The target was an alpha/beta fold hydrolase from Pseudomonas, or possibly one domain of it: MDSALTALKRRFNVEAFELVGHSGGGEVALVLAGMRDDVDQVQTIAGNVDPVFWTKLHKLSPLKAPITPLAYKARLAQIPQRHIVGSNDPVVPPSVAQAYSAQLDGSCVEIVVVDATHNDGYGTLWNRFSTTPLLCKSR

The starting binder was a 114-residue nanobody: QVQLQESGGGLVQAGGSLRLSCAASGSTSNIYSMGWYRQAPGKQREFVAISRRYSNNYAGSVKGRFTISRDNAKNTVYLQMNSLEPEDTAVYYCNVVPGIDEYWGQGTQVTVSA

Backbone model:
């Protein structure tokens, strides 16, 4: 994925990316944002943004030495990000995004809980979120 | 590994301006980001602004009044603070991420009097 983004950047003469990831794609989007210096914001939809917490939540065997978003927490704390999560999502419940946000400076992290399941309830909402600006907040 | 030298703080009246500087030395080739946080008495430290390679990002409360800039040749980040308000009173901390880990300055006091 990293090399594909570099190729797209060269082909279309763009300077930066805004990434959107669903479920496991949310993990990938955050890892790429942490690895790269040209990702300006990230949004996730039912994103598995804390895979370590997620595997514990579902009582699964953890991967040894995983590449996770929180390996890049200093970098990710600086990137505006919105994590849209479903109140009725049994696969990736809101607690996954909450656990993630609690482990870094959350000034740039917005968690939005909506009436959705893992795969359903997001379609009509995306037009609003895709056009709503992300800002880091002072509190 | 990385040493930070902050300067430019002080006392200013409301409506005034200050410019903060933070110079990084040591293991500083291709620094990922340089920026500023602040902490007012009795409050948690909060984000102010960050300069990344391809973008700058600001807290909503300072956007339009503060401008972050970076001199990569000197590994120095600047924060131009205009239209200062008493609510901007805080210790301002330089934050530098040269690789994956972050480094913090000692802090410089900014005091904005009414």
């Amino acid at each position: 994925m990293d090399s594909a983004l570099t190729a797209l950047k060269r082909r279309f003469n763009v300077e930066a990316f805004e990434l959107v990831g669903h479920s496991g794609g949310g993990e990938v989007a955050l890892v790429l944002a942490g690895m790269r210096d040209d990702v300006d914001q990230v949004q996730t939809i039912a994103g598995n943004v804390d895979p370590v917490f997620w595997t514990k939540l579902h009582k699964l065997s953890p991967l040894k030495a995983p590449i996770t978003p929180l390996a890049y927490k200093a970098r990710l704390a600086q990137i505006p990000q919105r994590h849209i999560v479903g109140s009725n999502d049994p696969v990736v419940p809101p607690s996954v995004a909450q656990a993630y946000s609690a482990q870094l400076d959350g000034s740039c992290v917005e968690i939005v809980v909506v009436d959705a399941t893992h795969n359903d309830g997001y379609g009509t909402l995306w037009n609003r979120f895709s056009t709503t600006p992300l800002l880091c907040k002072s509190r | 590994q990385v040493q930070l030298q902050e300067s430019g703080g002080g006392l200013v009246q409301a409506g005034g301006s200050l410019r903060l500087s933070c110079a990084a030395s040591g293991s500083t080739s291709n620094i990922y980001s340089m920026g500023w946080y602040r902490q007012a008495p009795g409050k948690q430290r909060e984000f102010v602004a960050i300069s990344r390679r391809y973008s700058n990002n600001y807290a909503g409360s300072v956007k339009g009044r503060f401008t972050i800039s970076r001199d990569n040749a000197k590994n120095t980040v600047y924060l131009q603070m205009n239209s200062l308000e008493p609510e901007d009173t805080a210790v301002y901390y330089c934050n530098v991420v040269p690789g994956i880990d972050e480094y913090w300055g000692q802090g410089t006091q900014v005091t904005v009097s009414a």

Residues are numbered sequentially along each chain, not by an antibody scheme. All structures and binding outcomes here were computed rather than measured.

The site on the target comprised an acidic loop (Arg36 to Asp40), a helical stretch bearing Ala74, Arg75 and Gln78, the adjoining Ile79 and Pro80, and the tail from Cys136 onward. The nanobody's CDR1 and CDR2 met the acidic loop and Gln78, CDR3 lay against the helix, and the framework reached the tail. Each mutant was made by swapping binder residues in the best design so far, called the template, and was compared with it.

## Mutant 1

The combination of Tyr32Asn, Ile50Met and Ser55Arg greatly weakened the predicted interaction. In the template, CDR1 Tyr32 had hydrogen-bonded to the backbone of target Arg36 and rested on target Asp37 and Arg75. In CDR2, Ile50 had lain against target Gln78, and Ser55 had hydrogen-bonded to target Asp40. The mutant could not be placed reliably, so the responsible swap remained unknown.

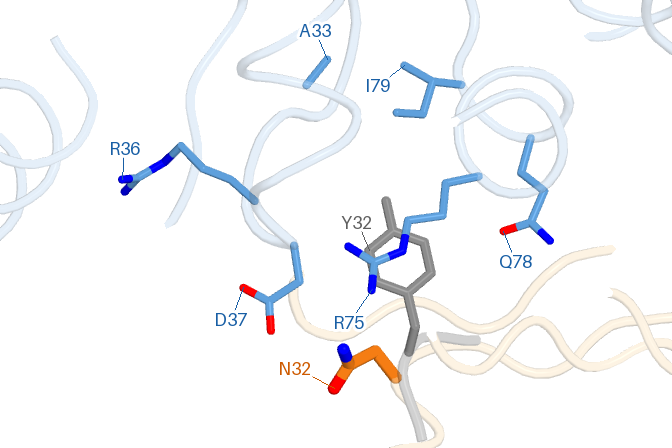
Tyr32Asn overlaid on the template's pose near target Arg36, Asp37 and Arg75, with the old side chain gray, the new one orange and target residues blue. The close-ups each come from a single predicted structure, whose polar contacts are dashed; some don't hold up in repeat predictions, and the text doesn't count them.

## Mutant 2

With Tyr54Phe and Asn57His in CDR2, the binder was expected to grip far more loosely. Tyr54 had leaned on target Asp37 and Asp38, while Asn57 had bonded to the backbone of target Gln78 and touched target Pro80. No dependable pose emerged. Removing a hydroxyl beside acidic residues, or replacing a small amide with a ring, could each have been costly.

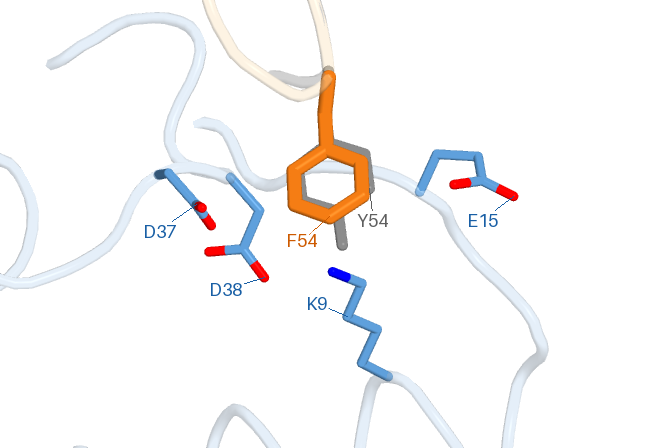
Tyr54Phe beside target Glu15, Asp37 and Asp38.

## Mutant 3

The computed affinity of the Arg52Trp, Tyr54Ser and Tyr58Ile variant sank far below the template's, leaving its position uncertain. Among these CDR2 residues, Arg52 had hydrogen-bonded to the backbone of target Val39 and lain along target Ile79, whereas Tyr58 had only grazed target Cys136. Losing both a positive charge and the Tyr54 ring beside the acidic loop plausibly hurt.

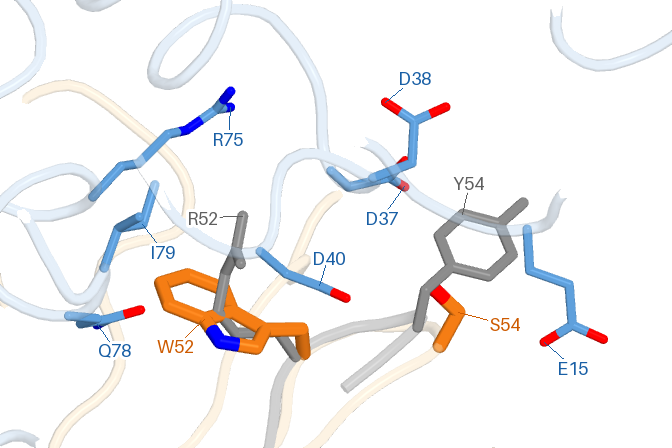
Arg52Trp and Tyr54Ser overlaid on the template's pose near target Asp37, Asp38, Asp40 and Ile79.

## Mutant 4

The Tyr32Val, Ile50Leu and Tyr58Phe variant was predicted to be a much weaker binder than the template. The swaps at 50 and 58 were conservative, but valine could not reproduce the hydrogen bond from Tyr32 to target Arg36. Without a credible complex, that explanation remained tentative.

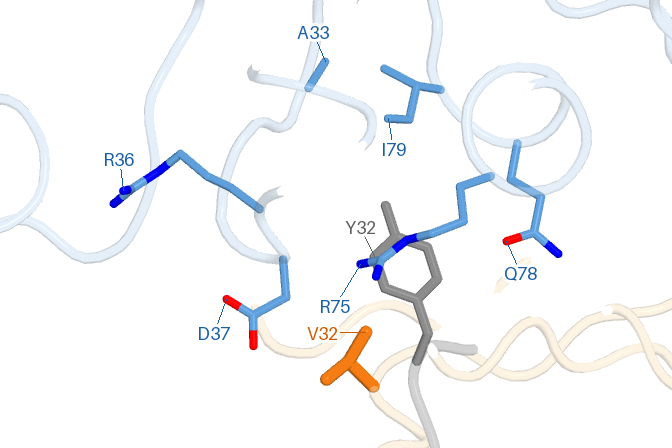
Tyr32Val near target Arg36, Asp37 and Arg75.

## Mutant 5

Our model estimated that Gly99Pro, in CDR3, sharply diminished binding, and it found no convincing pose. The backbone of Gly99 had hydrogen-bonded to target Arg75. Proline lacks an amide hydrogen and restricts backbone angles, so it probably disrupted the loop geometry behind this contact.

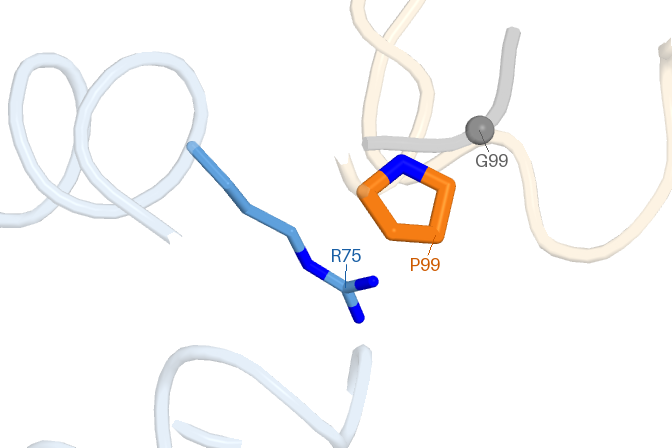
Gly99Pro beside target Arg75.

## Mutant 6

Tyr32Arg and Val97Leu were evaluated together, and the prediction was strongly unfavorable. CDR3 Val97 had sat just within reach of target Ala74, Arg75 and Gln78. The new arrangement was unresolved, but leucine may have crowded the helix, or arginine at 32 may have been repelled by target Arg36 and Arg75.

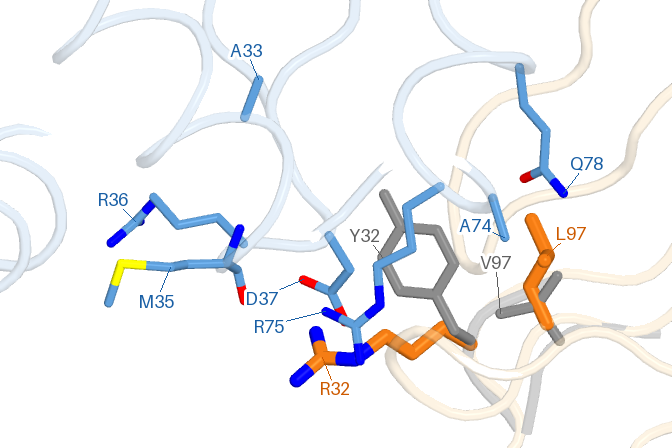
Tyr32Arg and Val97Leu overlaid on the template's pose near target Arg36, Asp37, Ala74 and Arg75.

## Mutant 7

The pairing of Ile50Val and Tyr58Leu strengthened the predicted interaction. Val50 kept the contact with target Gln78, and Leu58, like the tyrosine, merely brushed target Cys136. The gains lay in the framework, where binder Tyr37 met target Asp105 and the backbone of binder Phe47 bonded to target Ser107. The smaller side chains may have let this face settle closer, although neither was tested alone. This mutant became the template.

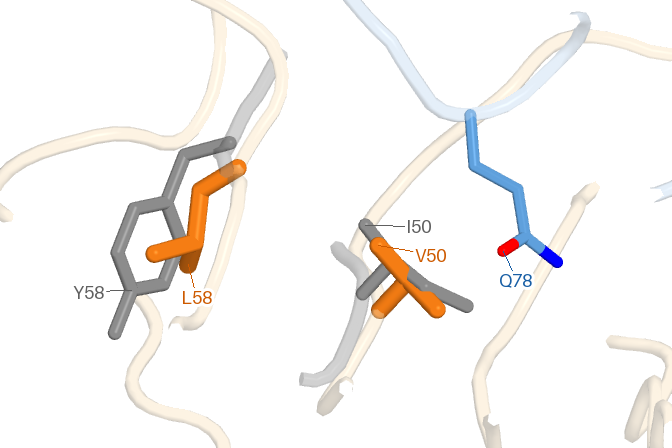
Ile50Val and Tyr58Leu, with target Gln78.

## Mutant 8

Once Ser33Phe was made in CDR1, the binder was expected to hold the target more loosely. Serine's hydrogen bond to target Gln78 gave way to ring packing against target Arg75 and Ile79. Binder Arg52 and Val97 gained hydrogen bonds, but neighboring Tyr32 lost its hold on target Arg36 and Arg75, and binder Tyr37 moved from target Asp105 to Gln78. The adjacent rings at 32 and 33 may have competed for space.

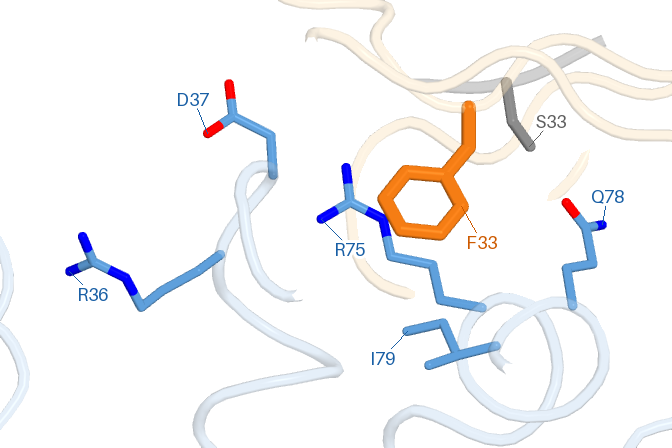
Ser33Phe among target Arg75, Gln78 and Ile79.

## Mutant 9

With Tyr32Ala, Arg52Val and Ile100Leu, modelled affinity fell far below the template's, and no trustworthy pose remained. In this template, Arg52 had also formed a salt bridge with target Asp40, and CDR3 Ile100 had rested on target Tyr72. Short hydrocarbon side chains at 32 and 52 could supply none of the former polar contacts, a likely source of the loss.

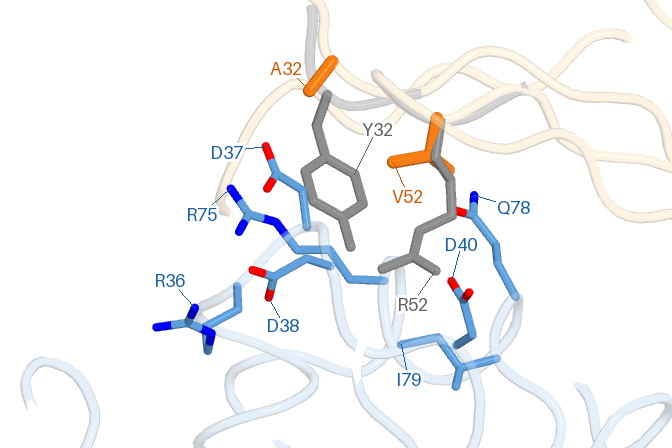
Arg52Val and Tyr32Ala overlaid on the template's pose near target Arg36, Asp37, Asp40 and Ile79.

## Mutant 10

Set against the template, the Tyr32His and Tyr54Ser variant was a far weaker binder in the prediction. Both tyrosines had covered target Asp37, so shrinking them together may have left too little contact with the acidic loop. The model offered no firm placement with which to check this.

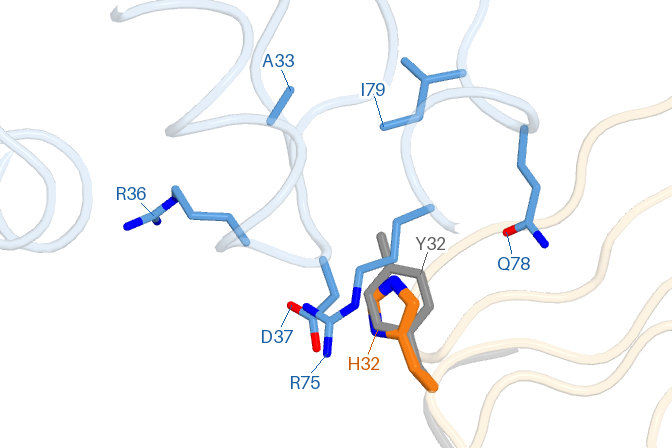
Tyr32His overlaid on the template's pose near target Arg36, Asp37 and Arg75.

## Mutant 11

Arg52Met with Asn95Ile was estimated to reduce binding severely. Methionine lost the arginine's bonds to target Val39 and Asp40 and scarcely reached target Ile79. In CDR3, isoleucine gave up the hydrogen bond from Asn95 to target Gln78. Binder Tyr32 and Glu46 also lost contacts with target Arg36 and Ser138, respectively. Both swapped positions appeared to need polar groups, which similar bulk could not replace.

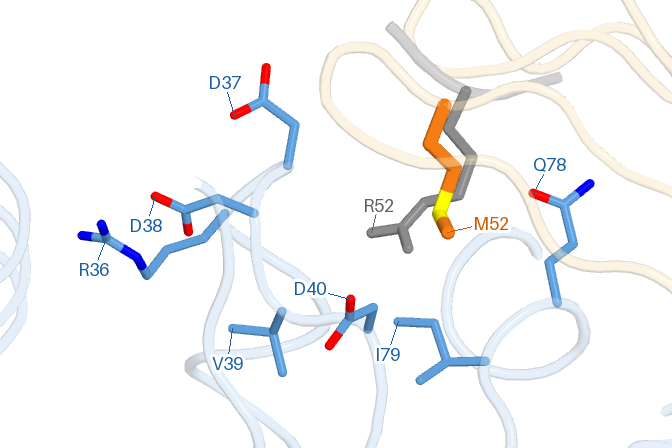
Arg52Met near target Val39, Asp40 and Ile79.

## Mutant 12

For Ala59Leu, in CDR2, the computed effect on binding was favorable. Alanine had hardly reached target Cys136, whereas leucine packed against both Cys136 and Lys137 of the target. Binder Gln44 also gained a hydrogen bond to target Arg139. The longer nonpolar side chain probably filled spare room beside the tail, and this mutant became the template.

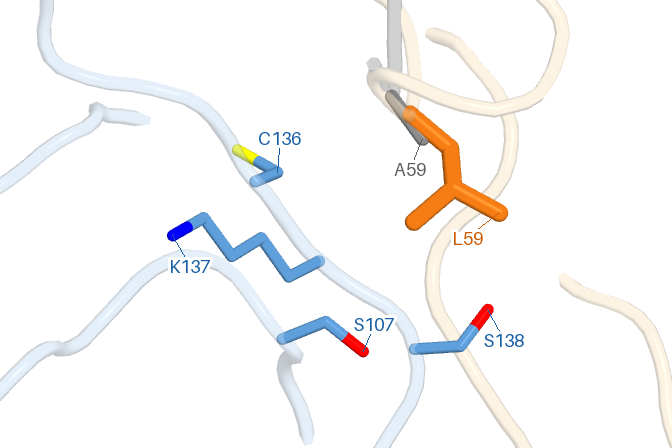
Ala59Leu beside target Cys136, Lys137 and Ser138.

## Mutant 13

Val97Lys substantially weakened the predicted interaction, and the binder no longer had a well-defined position. Valine had made only glancing contact with the target helix, but a long, positively charged side chain was probably hard to accommodate so near target Arg75.

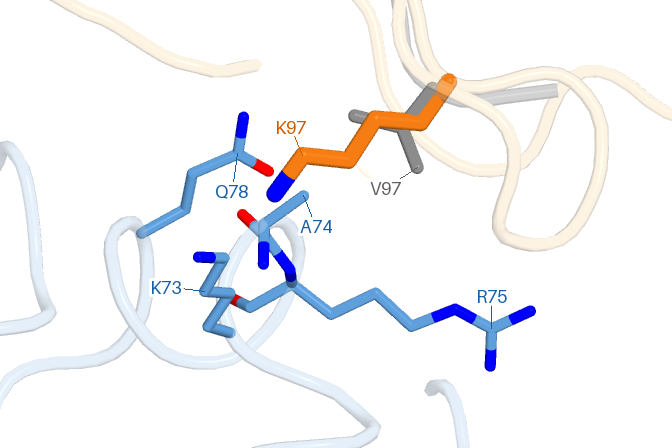
Val97Lys overlaid on the template's pose near target Ala74, Arg75 and Gln78.

## Mutant 14

After Ser33Asp, the modelled grip was much looser, with no reliable complex. Ser33 had hydrogen-bonded to target Gln78. Despite the nearby target Arg75, a carboxylate may have been costly to bury here, or repelled by the acidic loop.

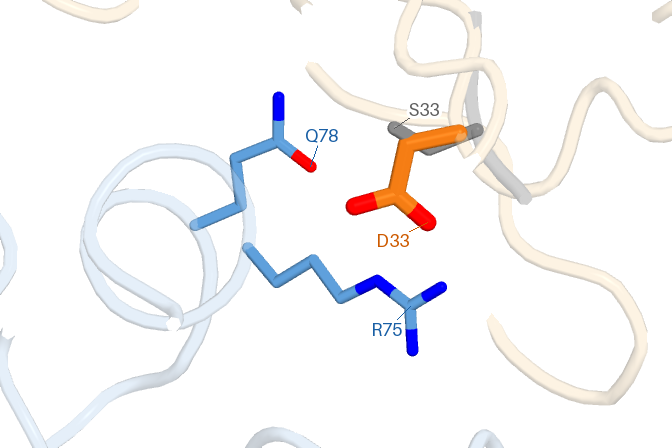
Ser33Asp overlaid on the template's pose near target Arg75 and Gln78.

## Mutant 15

The predicted affinity of the Arg52Leu, Ser55Asn and Val97Asn variant dropped far beneath the template's, and its pose was indeterminate. The swaps disturbed the partners of target Val39 and Asp40 and put a polar group against the helix. The result fitted a need for arginine at 52 without isolating it.

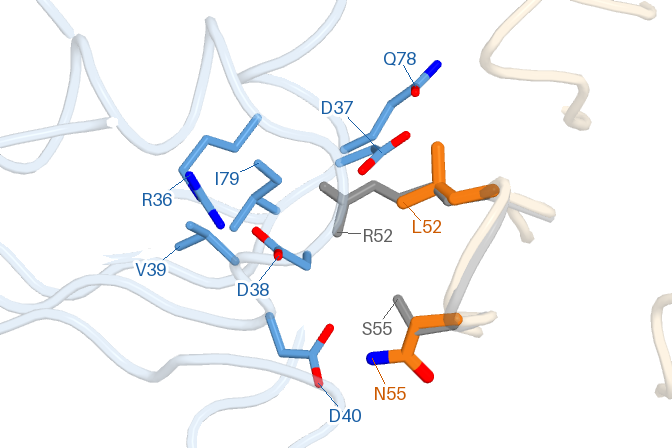
Arg52Leu and Ser55Asn overlaid on the template's pose near target Val39, Asp40 and Ile79.

## Mutant 16

The Asn57Thr and Leu59Ala variant was computed to be a weaker binder than the template. Threonine touched target Cys136 but gave up the asparagine's contacts with target Gln78 and Pro80, while alanine only skimmed the tail. Binder Tyr32 and Glu46 lost hydrogen bonds, and binder Arg53 approached the like-charged target Arg75. Undoing the earlier gain at 59 probably explained part of the decline.

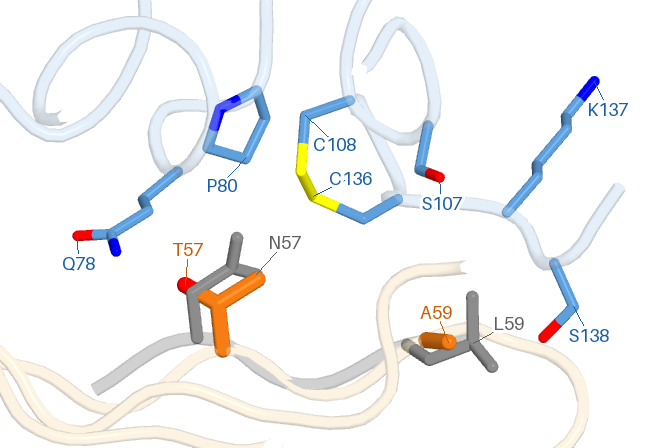
Asn57Thr and Leu59Ala near target Gln78, Pro80, Cys136 and Lys137.

## Mutant 17

Our model estimated that Tyr32Thr, Ser33Phe and Leu58Tyr together boosted binding. Thr32 hydrogen-bonded to target Asp37 in place of the tyrosine's bond to target Arg36. Phe33 again exchanged the bond to target Gln78 for packing on target Arg75 and Ile79. The restored Tyr58 formed a backbone-to-backbone hydrogen bond with target Cys136 and lay against target Ser138. Elsewhere, binder Tyr54 moved from target Asp37 toward Glu15 and binder Arg52 bonded to the backbone of target Asp40, while binder Gln44 and Glu46 lost their bonds to the tail.

Because Ser33Phe alone had lowered predicted binding, the smaller threonine may have made room for its ring, although a contribution from Tyr58 could not be separated. All three swaps were kept.

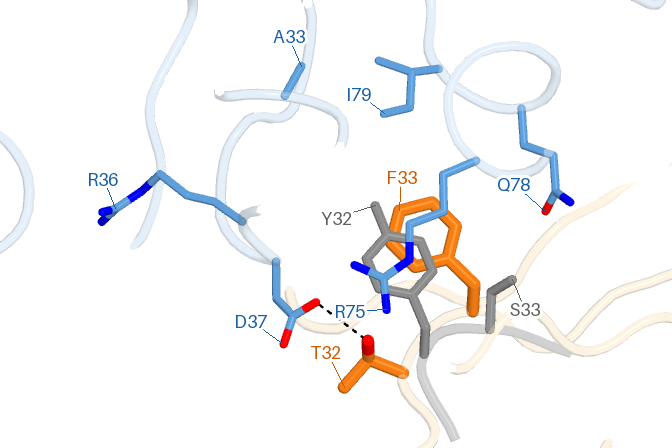
Tyr32Thr and Ser33Phe among target Asp37, Arg75, Gln78 and Ile79.

## Final design and site preferences

Mutant 17 was the best design overall, with a confidently modelled interface and far stronger predicted binding than the start. Its net changes were Tyr32Thr, Ser33Phe, Ile50Val and Ala59Leu: QVQLQESGGGLVQAGGSLRLSCAASGSTSNITFMGWYRQAPGKQREFVAVSRRYSNNYLGSVKGRFTISRDNAKNTVYLQMNSLEPEDTAVYYCNVVPGIDEYWGQGTQVTVSA

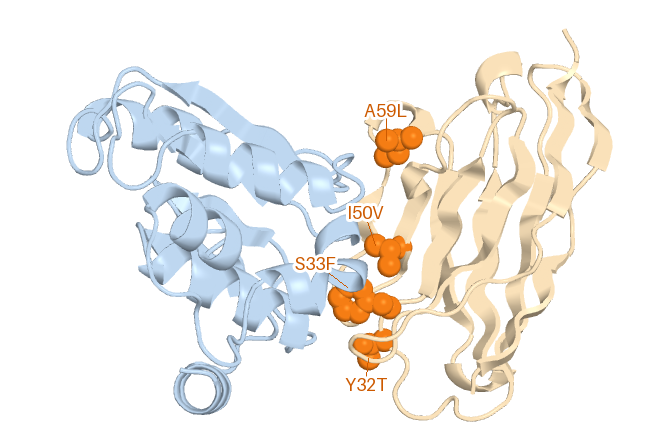
The whole final complex, with the target pale blue, the binder pale orange and side chains that differ from the start as orange spheres.

At the target's acidic loop, the predictions favored hydrogen-bond donors on the binder: Thr32, Arg52 and Ser55, with Tyr54 packed alongside. Against target Arg75 and Ile79 they favored Phe33, but only in the company of Thr32 and Tyr58. Target Gln78 was suited by a compact Val50 and a polar Asn95, and the helix by small Val97 and flexible Gly99, whose backbones bonded to target Arg75. Near the tail, the preferred binder residues were Phe47, Asn57, Tyr58 and Leu59, although the leucine's packing was not evident in the final complex.

The predictions argued most directly against binder Pro99, Lys97 and Asp33, and against Phe33 next to Tyr32. Every mutant that replaced binder Arg52 or Tyr54 also fared much worse, always alongside other swaps, so the modelling favored keeping both.